Tuning a nanobody against a bacterial resolvase domain

The starting design is a 125-residue nanobody that sits against a strand and the neighbouring helices of its target, the N-terminal domain of a bacterial resolvase. The structures are computed, and every change in binding reflects a model's assessment of the interface, not a measurement.

Target sequence: MFRAGLYARVSTDDQQTMPLQIRALREYTVRRGWMIALQVKEIGSGASERQLREKLLEAARRREIDVVLVWRLDRWGRSVADLLATLQELEHLGVGFVSLTEALDL

Starting nanobody: QVQLVESGGGSVQAGGSLRLSCAASGSINSLNLMGWFRQAPGKEREGVAALNVDDGRTYYADSVKGRFTVSLDNAKNTVYLQMNSLKPEDTALYYCAASNIDRGRYLRPGGYDYWGQGTQVTVSA

Folding the sequences together gives this model.
């Protein structure tokens, strides 16, 4: 069974969209026949540190998930440098990364 | 951070009912899990019931199945524990717990990051 780690993040001004993100991510896992091994919700502002995202990276390092799933790239990365560094780490670990709205499946 | 406030505890005779409430600060949509735990004197804290906020799935300890019901009121940011057919063995301090992360550990304390102060339930014979 392919194991997914879901990450959803909204700003404090946009919290009402959290259920929409979660629904989209969970529906995608059903279509792919994936199980949800970890689901993380985070509320933060701008480029603030993503402390709970670290829980997904820790799970990847422990080989507890096979893929990270997000709605948009900007939910995961706070900057281009941050995005590239974390995606490179996931690639090194053999953990996939899927973003639903940018048609990106790495 | 999330603050949790329990209420509804009290004393009741065996066979009676109580409804516990747990009000969460902020929007419940920021949480993945909400659960109820209890601790009797001299015993370890044990999971009683839990609810996944997104899909409404519920989880119960075998000792309370069929007697207790956990439910969620999104409009009030409140989780309830309806306790029916109470027994003296249900006497304990009951805690509300929550997490922003679903780790698949629904009835284990290690699955939760936020805790209330507890509300006492006493069931006399």

Numbering runs sequentially along each chain, without an antibody scheme. All three binding loops take part. In CDR1, Leu31 and Asn32 hydrogen-bond to the target's Lys41 and Gln39, respectively. In CDR2, Asp54 and Asp55 form salt bridges with the target's Lys41 and Arg26. In CDR3, Asn100 and Asp102 pair backbone to backbone with the strand, while Ile101 rests on the target's Leu38, Val40 and Lys55. Each variant is built on the running best and compared with it, and all mutations are in the nanobody.

The first variant combines p.Ser27Thr in CDR1 with p.Asn100Phe in CDR3 and is predicted to destabilize the complex severely. Ser27 only grazes the target's Gln15, whereas Asn100 bonds to the backbone of Lys41 and lies against Leu52. The variant has no reliable pose. A phenyl ring may be too big so close to the strand, but the mutations' effects cannot be separated here.

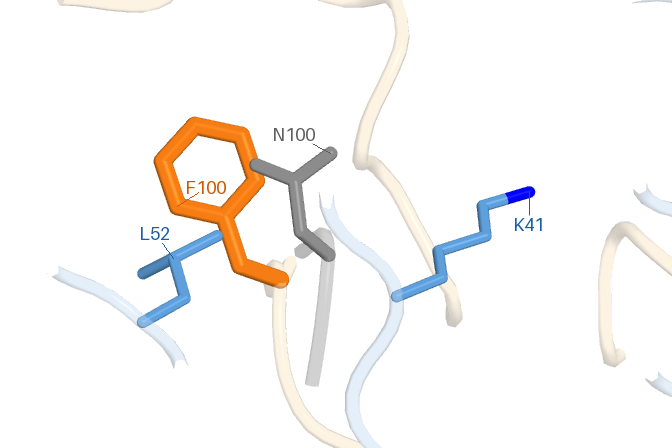
The p.Asn100Phe site beside target Lys41 and Leu52, with the old side chain gray, the new one orange and target residues blue. These views use one predicted model apiece and draw its polar contacts as dashes; the text follows the consensus of the predictions, so the two can differ.

With p.Asp54Pro in CDR2, predicted affinity falls steeply, and the model cannot place the nanobody with confidence. Asp54 touches the target's Ile22, hydrogen-bonds to Gln39 and pairs with the positive charge of Lys41. Proline can supply neither polar interaction and also constrains the backbone, so several things could contribute to the loss.

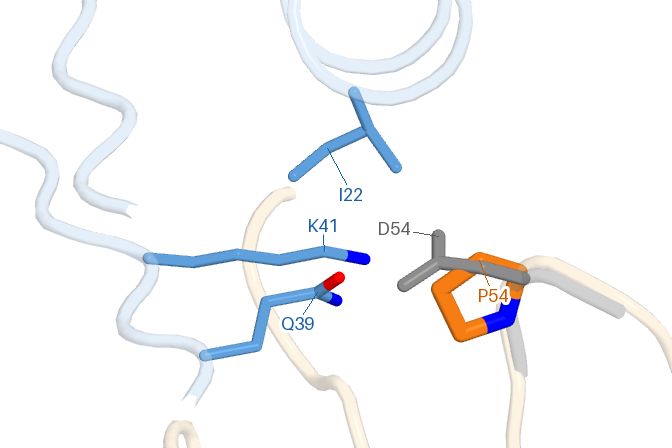
The p.Asp54Pro variant laid onto the earlier pose, near target Ile22, Gln39 and Lys41.

In CDR1, p.Asn32Ile is predicted to weaken binding greatly. Asn32 hydrogen-bonds to both the backbone and the side chain of the target's Gln39, and packs against Gln39 and Lys41. No dependable pose emerges with isoleucine, whose branched hydrocarbon side chain would probably leave those polar groups without a partner.

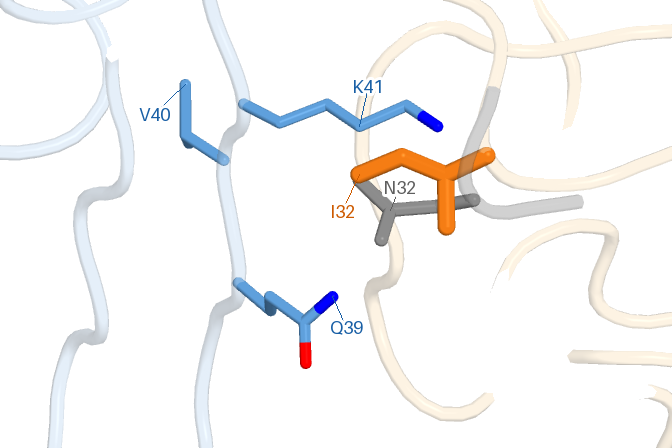
The p.Asn32Ile site with target Gln39, Val40 and Lys41.

Pairing p.Leu31Gln with p.Asn32Gly is expected to reduce affinity sharply, again leaving the pose uncertain. Leu31 makes a backbone hydrogen bond to the target's Lys41, which glutamine could in principle keep. Glycine removes the side chain that reaches Gln39 and makes the loop more flexible. That is a plausible cause, though the change at 31 may share the blame.

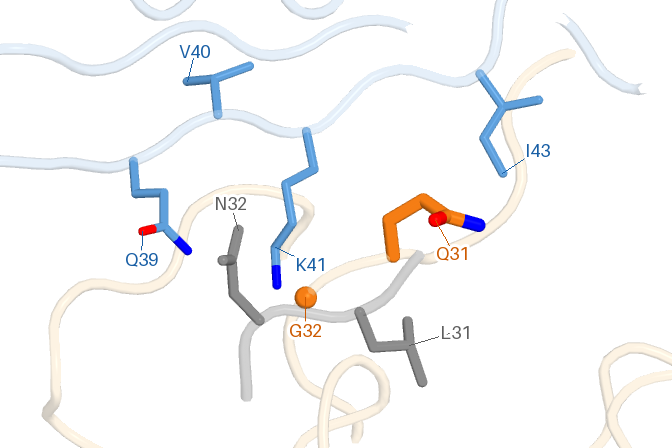
The p.Leu31Gln and p.Asn32Gly sites with target Gln39, Val40, Lys41 and Ile43.

The CDR3 mutation p.Asp102Asn is predicted to stabilize the complex, and it becomes part of the running best. The backbone hydrogen bond from position 102 to the target's Gln39 is present before and after, while the nanobody's Asn32 stops packing against Gln39. These contacts do not explain the gain. Asparagine has nearly the shape of aspartate, so shedding a negative charge with no salt-bridge partner on the target may be what helps.

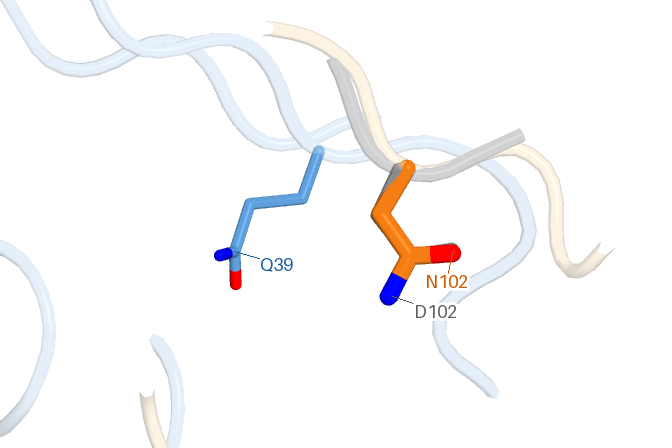
The p.Asp102Asn site next to target Gln39.

Predicted affinity falls a long way when p.Ser30Asp and p.Asn32Leu enter CDR1 together, and no convincing pose remains. Ser30 lies against the target's Ile43, a hydrophobic neighbour ill suited to a carboxylate. Leucine at 32 is close to asparagine in size but, like isoleucine, has no side-chain hydrogen bonds to offer Gln39. Either mutation could be responsible.

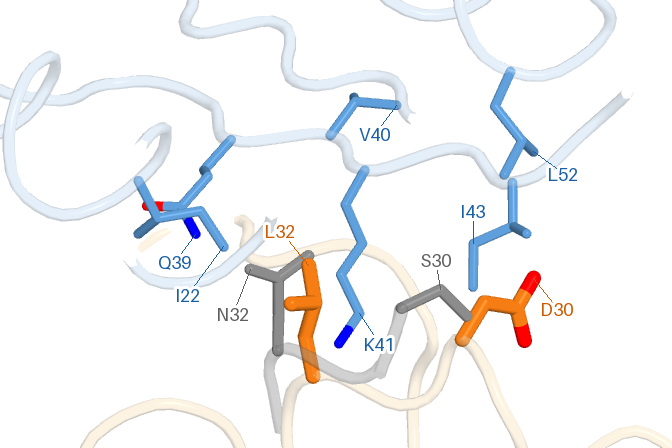
The p.Ser30Asp and p.Asn32Leu sites, with target residues including Gln39, Lys41 and Ile43.

On its own, p.Asn32Asp is predicted to destabilize the complex badly, leaving the nanobody without a well-defined position. Aspartate keeps the outline of Asn32 but swaps its amide, which can donate hydrogen bonds, for a charged group that normally only accepts them. The target's Gln39 seems to need a donor here, and even the nearby positive Lys41 does not compensate.

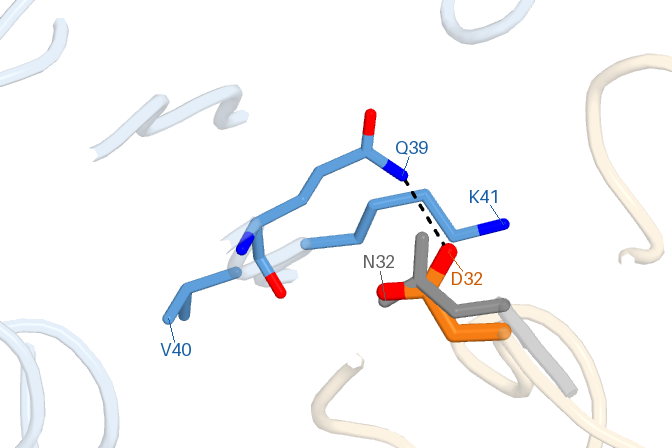
The p.Asn32Asp site facing target Gln39, Val40 and Lys41.

Back in CDR3, p.Asn102Trp leaves predicted affinity about the same, so Asn102 stays. Tryptophan preserves the backbone bond to the target's Gln39 and adds packing against Ile36 and Gln39. There is evidently room for a large ring, but the extra contact brings no clear benefit. Two very different neutral residues perform alike, which fits the idea that charge was the drawback of aspartate.

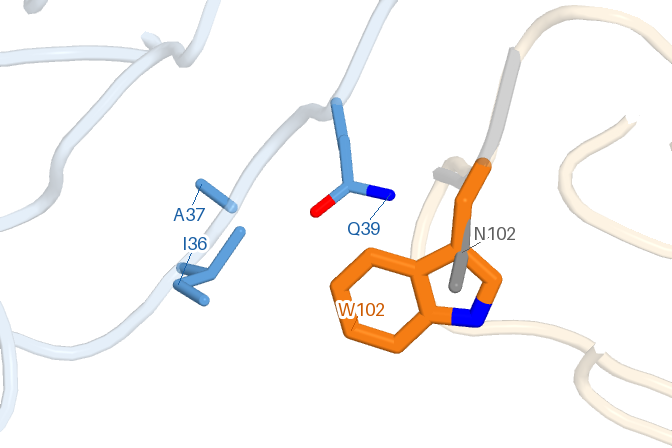
The p.Asn102Trp site with target Ile36, Ala37 and Gln39.

The CDR1 mutation p.Ser30Tyr is expected to reduce affinity and is dropped. Serine packs against the target's Ile43; tyrosine does so too and also reaches Gln15, while the nanobody's Asn32 regains its packing on Gln39. The added contacts leave the decline unexplained, although fitting a bulky ring here may carry a cost for the loop.

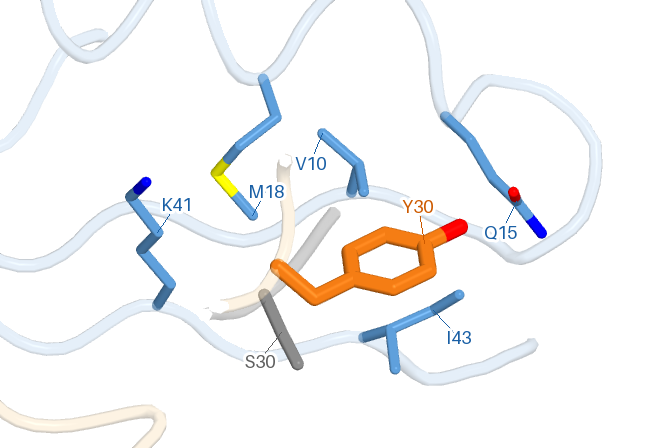
The p.Ser30Tyr site, with target residues including Gln15, Lys41 and Ile43.

Together, p.Asn29Asp and p.Asn32Ser in CDR1 are predicted to weaken binding drastically. In the running best, Asn29 rests on the target's Gln15 and Asn32 bonds to Gln39. The variant puts a charge at the first site and a shorter polar group at the second. With no trustworthy pose to inspect, this result alone cannot say which matters more.

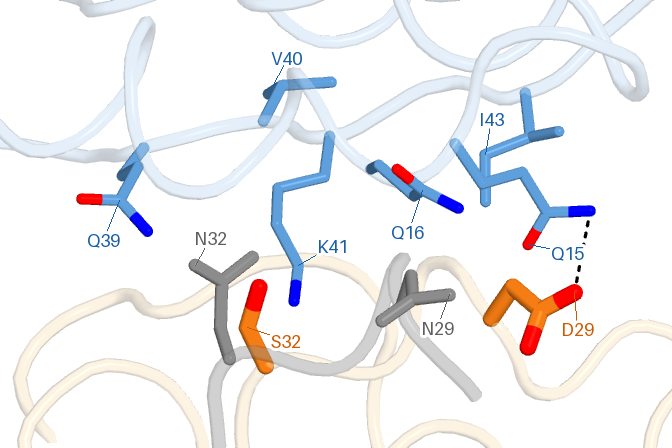
The p.Asn29Asp and p.Asn32Ser sites, with target residues including Gln15, Gln16 and Gln39.

For p.Asn100Tyr in CDR3, predicted affinity falls heavily and the pose becomes unreliable. This time position 100 changes alone. Asparagine fits against the target's Leu52 while its backbone pairs with Lys41, and an aromatic ring may crowd that arrangement. The same reasoning would cover the earlier phenylalanine variant.

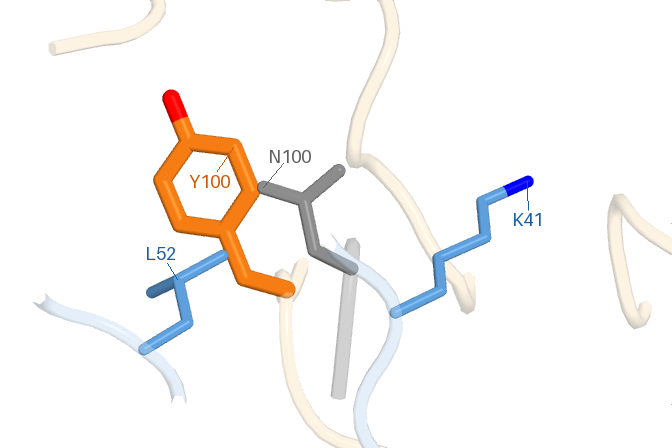
The p.Asn100Tyr site beside target Lys41 and Leu52.

In CDR2, p.Asp54Glu is expected to reduce affinity dramatically, and the model settles on no clear pose. Asp54 in the running best nestles against the target's Ile22 and Arg26 while engaging Gln39 and Lys41. Glutamate keeps the charge but carries it one carbon farther out. Taken with the proline result, this suggests that the site needs a carboxylate at just the reach of aspartate.

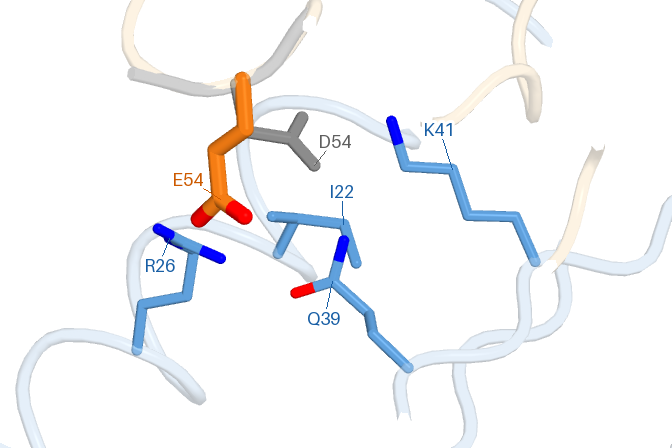
The p.Asp54Glu variant laid onto the earlier pose, near target Ile22, Arg26, Gln39 and Lys41.

Combining p.Asn29Asp in CDR1 with p.Asn52Asp in CDR2 is predicted to weaken binding. The nanobody's Asn52 has no steady contact with the target, but Asp52 forms a salt bridge with Arg26. Asp54 gains one with Arg26 too, and Ile101 picks up packing against the target's Leu52. Meanwhile, position 29 goes from resting on Gln15 to merely brushing Gln15, Gln16, Met18 and Lys41. That looser fit may outweigh the new salt bridges, or the acids may be too crowded in CDR2. The variant is set aside.

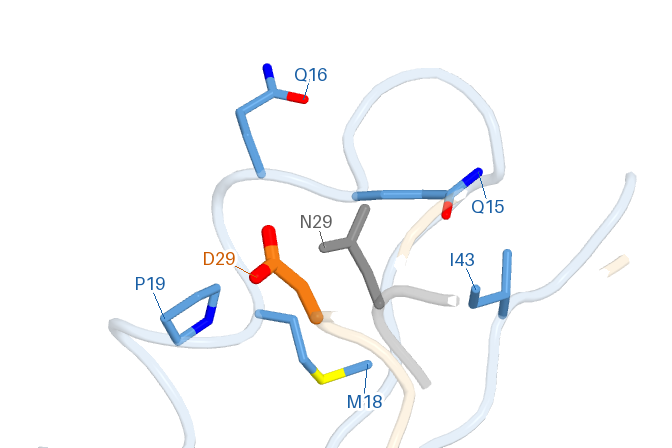
The p.Asn29Asp site, with target residues including Gln15, Gln16 and Met18.

The CDR1 pair p.Ser27Thr and p.Asn29Leu is predicted to strengthen binding, and both mutations join Asn102 in the running best. Ser27 only skims the target's Gln15 and Ile43, whereas threonine, with its extra methyl group, settles against Ile43. Leu29 keeps the contact with Gln15 and extends it to Gln16, plausibly lying along the nonpolar stems of these glutamines. Both changes add modest hydrophobic surface, and neither can be credited alone.

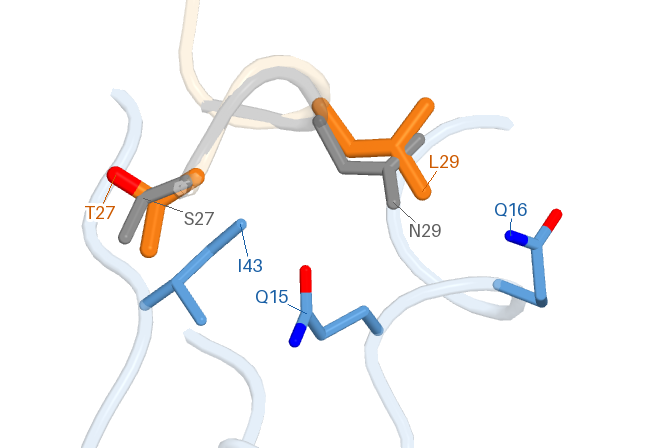
The p.Ser27Thr and p.Asn29Leu sites with target Gln15, Gln16 and Ile43.

Introducing p.Leu29Asp with p.Asn32Ser is predicted to destabilize the complex substantially. Asp29 still packs against the target's Gln15 but loses Gln16. Ser32 keeps a hydrogen bond to the Gln39 side chain, while giving up the bond to its backbone and the packing against Lys41. The interface thins at both sites, so either could account for the drop.

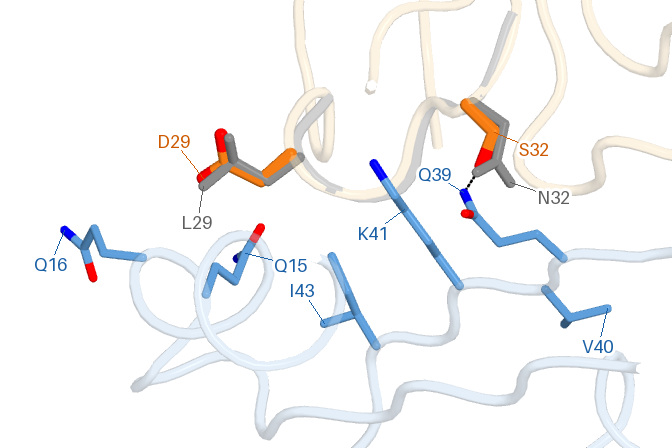
The p.Leu29Asp and p.Asn32Ser sites, with target residues including Gln15, Gln16, Gln39 and Lys41.

With p.Asn32Ser alone, predicted affinity is essentially unchanged, and Asn32 is retained. Serine again keeps only the hydrogen bond to the side chain of the target's Gln39, and with Leu29 in place that appears to be enough. Its hydroxyl can donate a hydrogen bond, unlike the side chains of isoleucine, leucine, glycine or aspartate. The result points to Asp29, by itself or in combination with serine, as the source of the preceding loss.

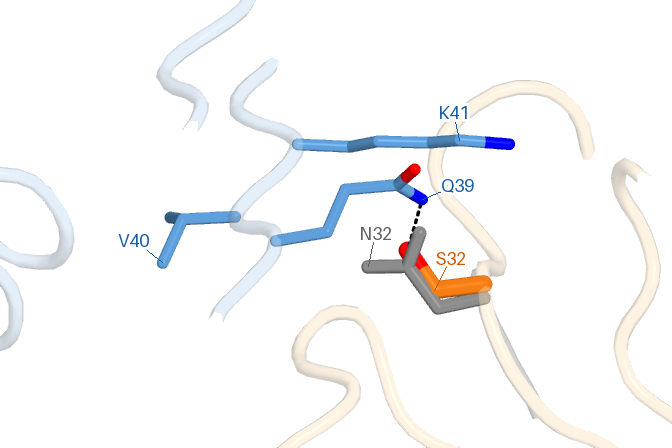
The p.Asn32Ser site with target Gln39, Val40 and Lys41.

The best design overall carries p.Ser27Thr, p.Asn29Leu and p.Asp102Asn. It is predicted to bind far more strongly than the starting nanobody, though confidence in its modelled interface is only moderate.

Final nanobody: QVQLVESGGGSVQAGGSLRLSCAASGTILSLNLMGWFRQAPGKEREGVAALNVDDGRTYYADSVKGRFTVSLDNAKNTVYLQMNSLKPEDTALYYCAASNINRGRYLRPGGYDYWGQGTQVTVSA

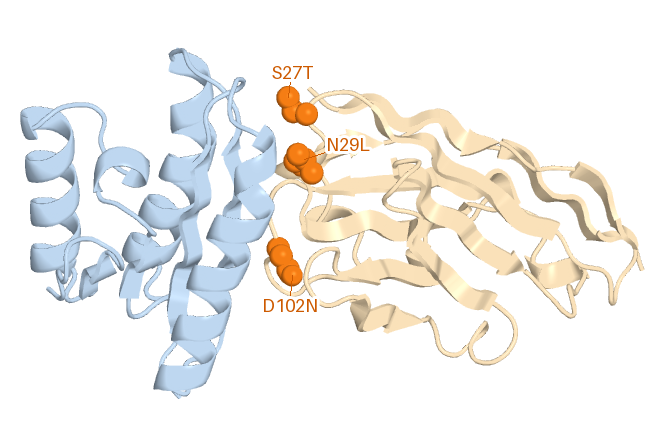
The whole final complex, with the target pale blue, the nanobody pale orange and the side chains that differ from the start as orange spheres.

The predictions favor a binder anchored on the target's Gln39 and Lys41, through backbone hydrogen bonds from nanobody positions 31, 100 and 102 and polar side chains at 32 and 54. Position 32 appears to need a small, neutral hydrogen-bond donor, either asparagine or serine. Position 54 does best as aspartate, and position 100 as the compact asparagine. Asp55 meets the target's Arg26 and Ile101 covers Val40, though neither was varied. Around this core, the predictions favor an uncharged residue at 102, a small one at 30, and the pairing of Thr27 and Leu29 against the target's Ile43, Gln15 and Gln16.

They argue against aromatic rings at 30 and 100, hydrophobic or acidic residues at 32, and proline or even glutamate at 54. Aspartate at 29 is also suspect: although never tried alone, it lowers predicted affinity in every combination that includes it. On this target, extra contacts and salt bridges do not reliably improve predicted binding, and the size and chemistry of the side chains along the strand seem to count for more.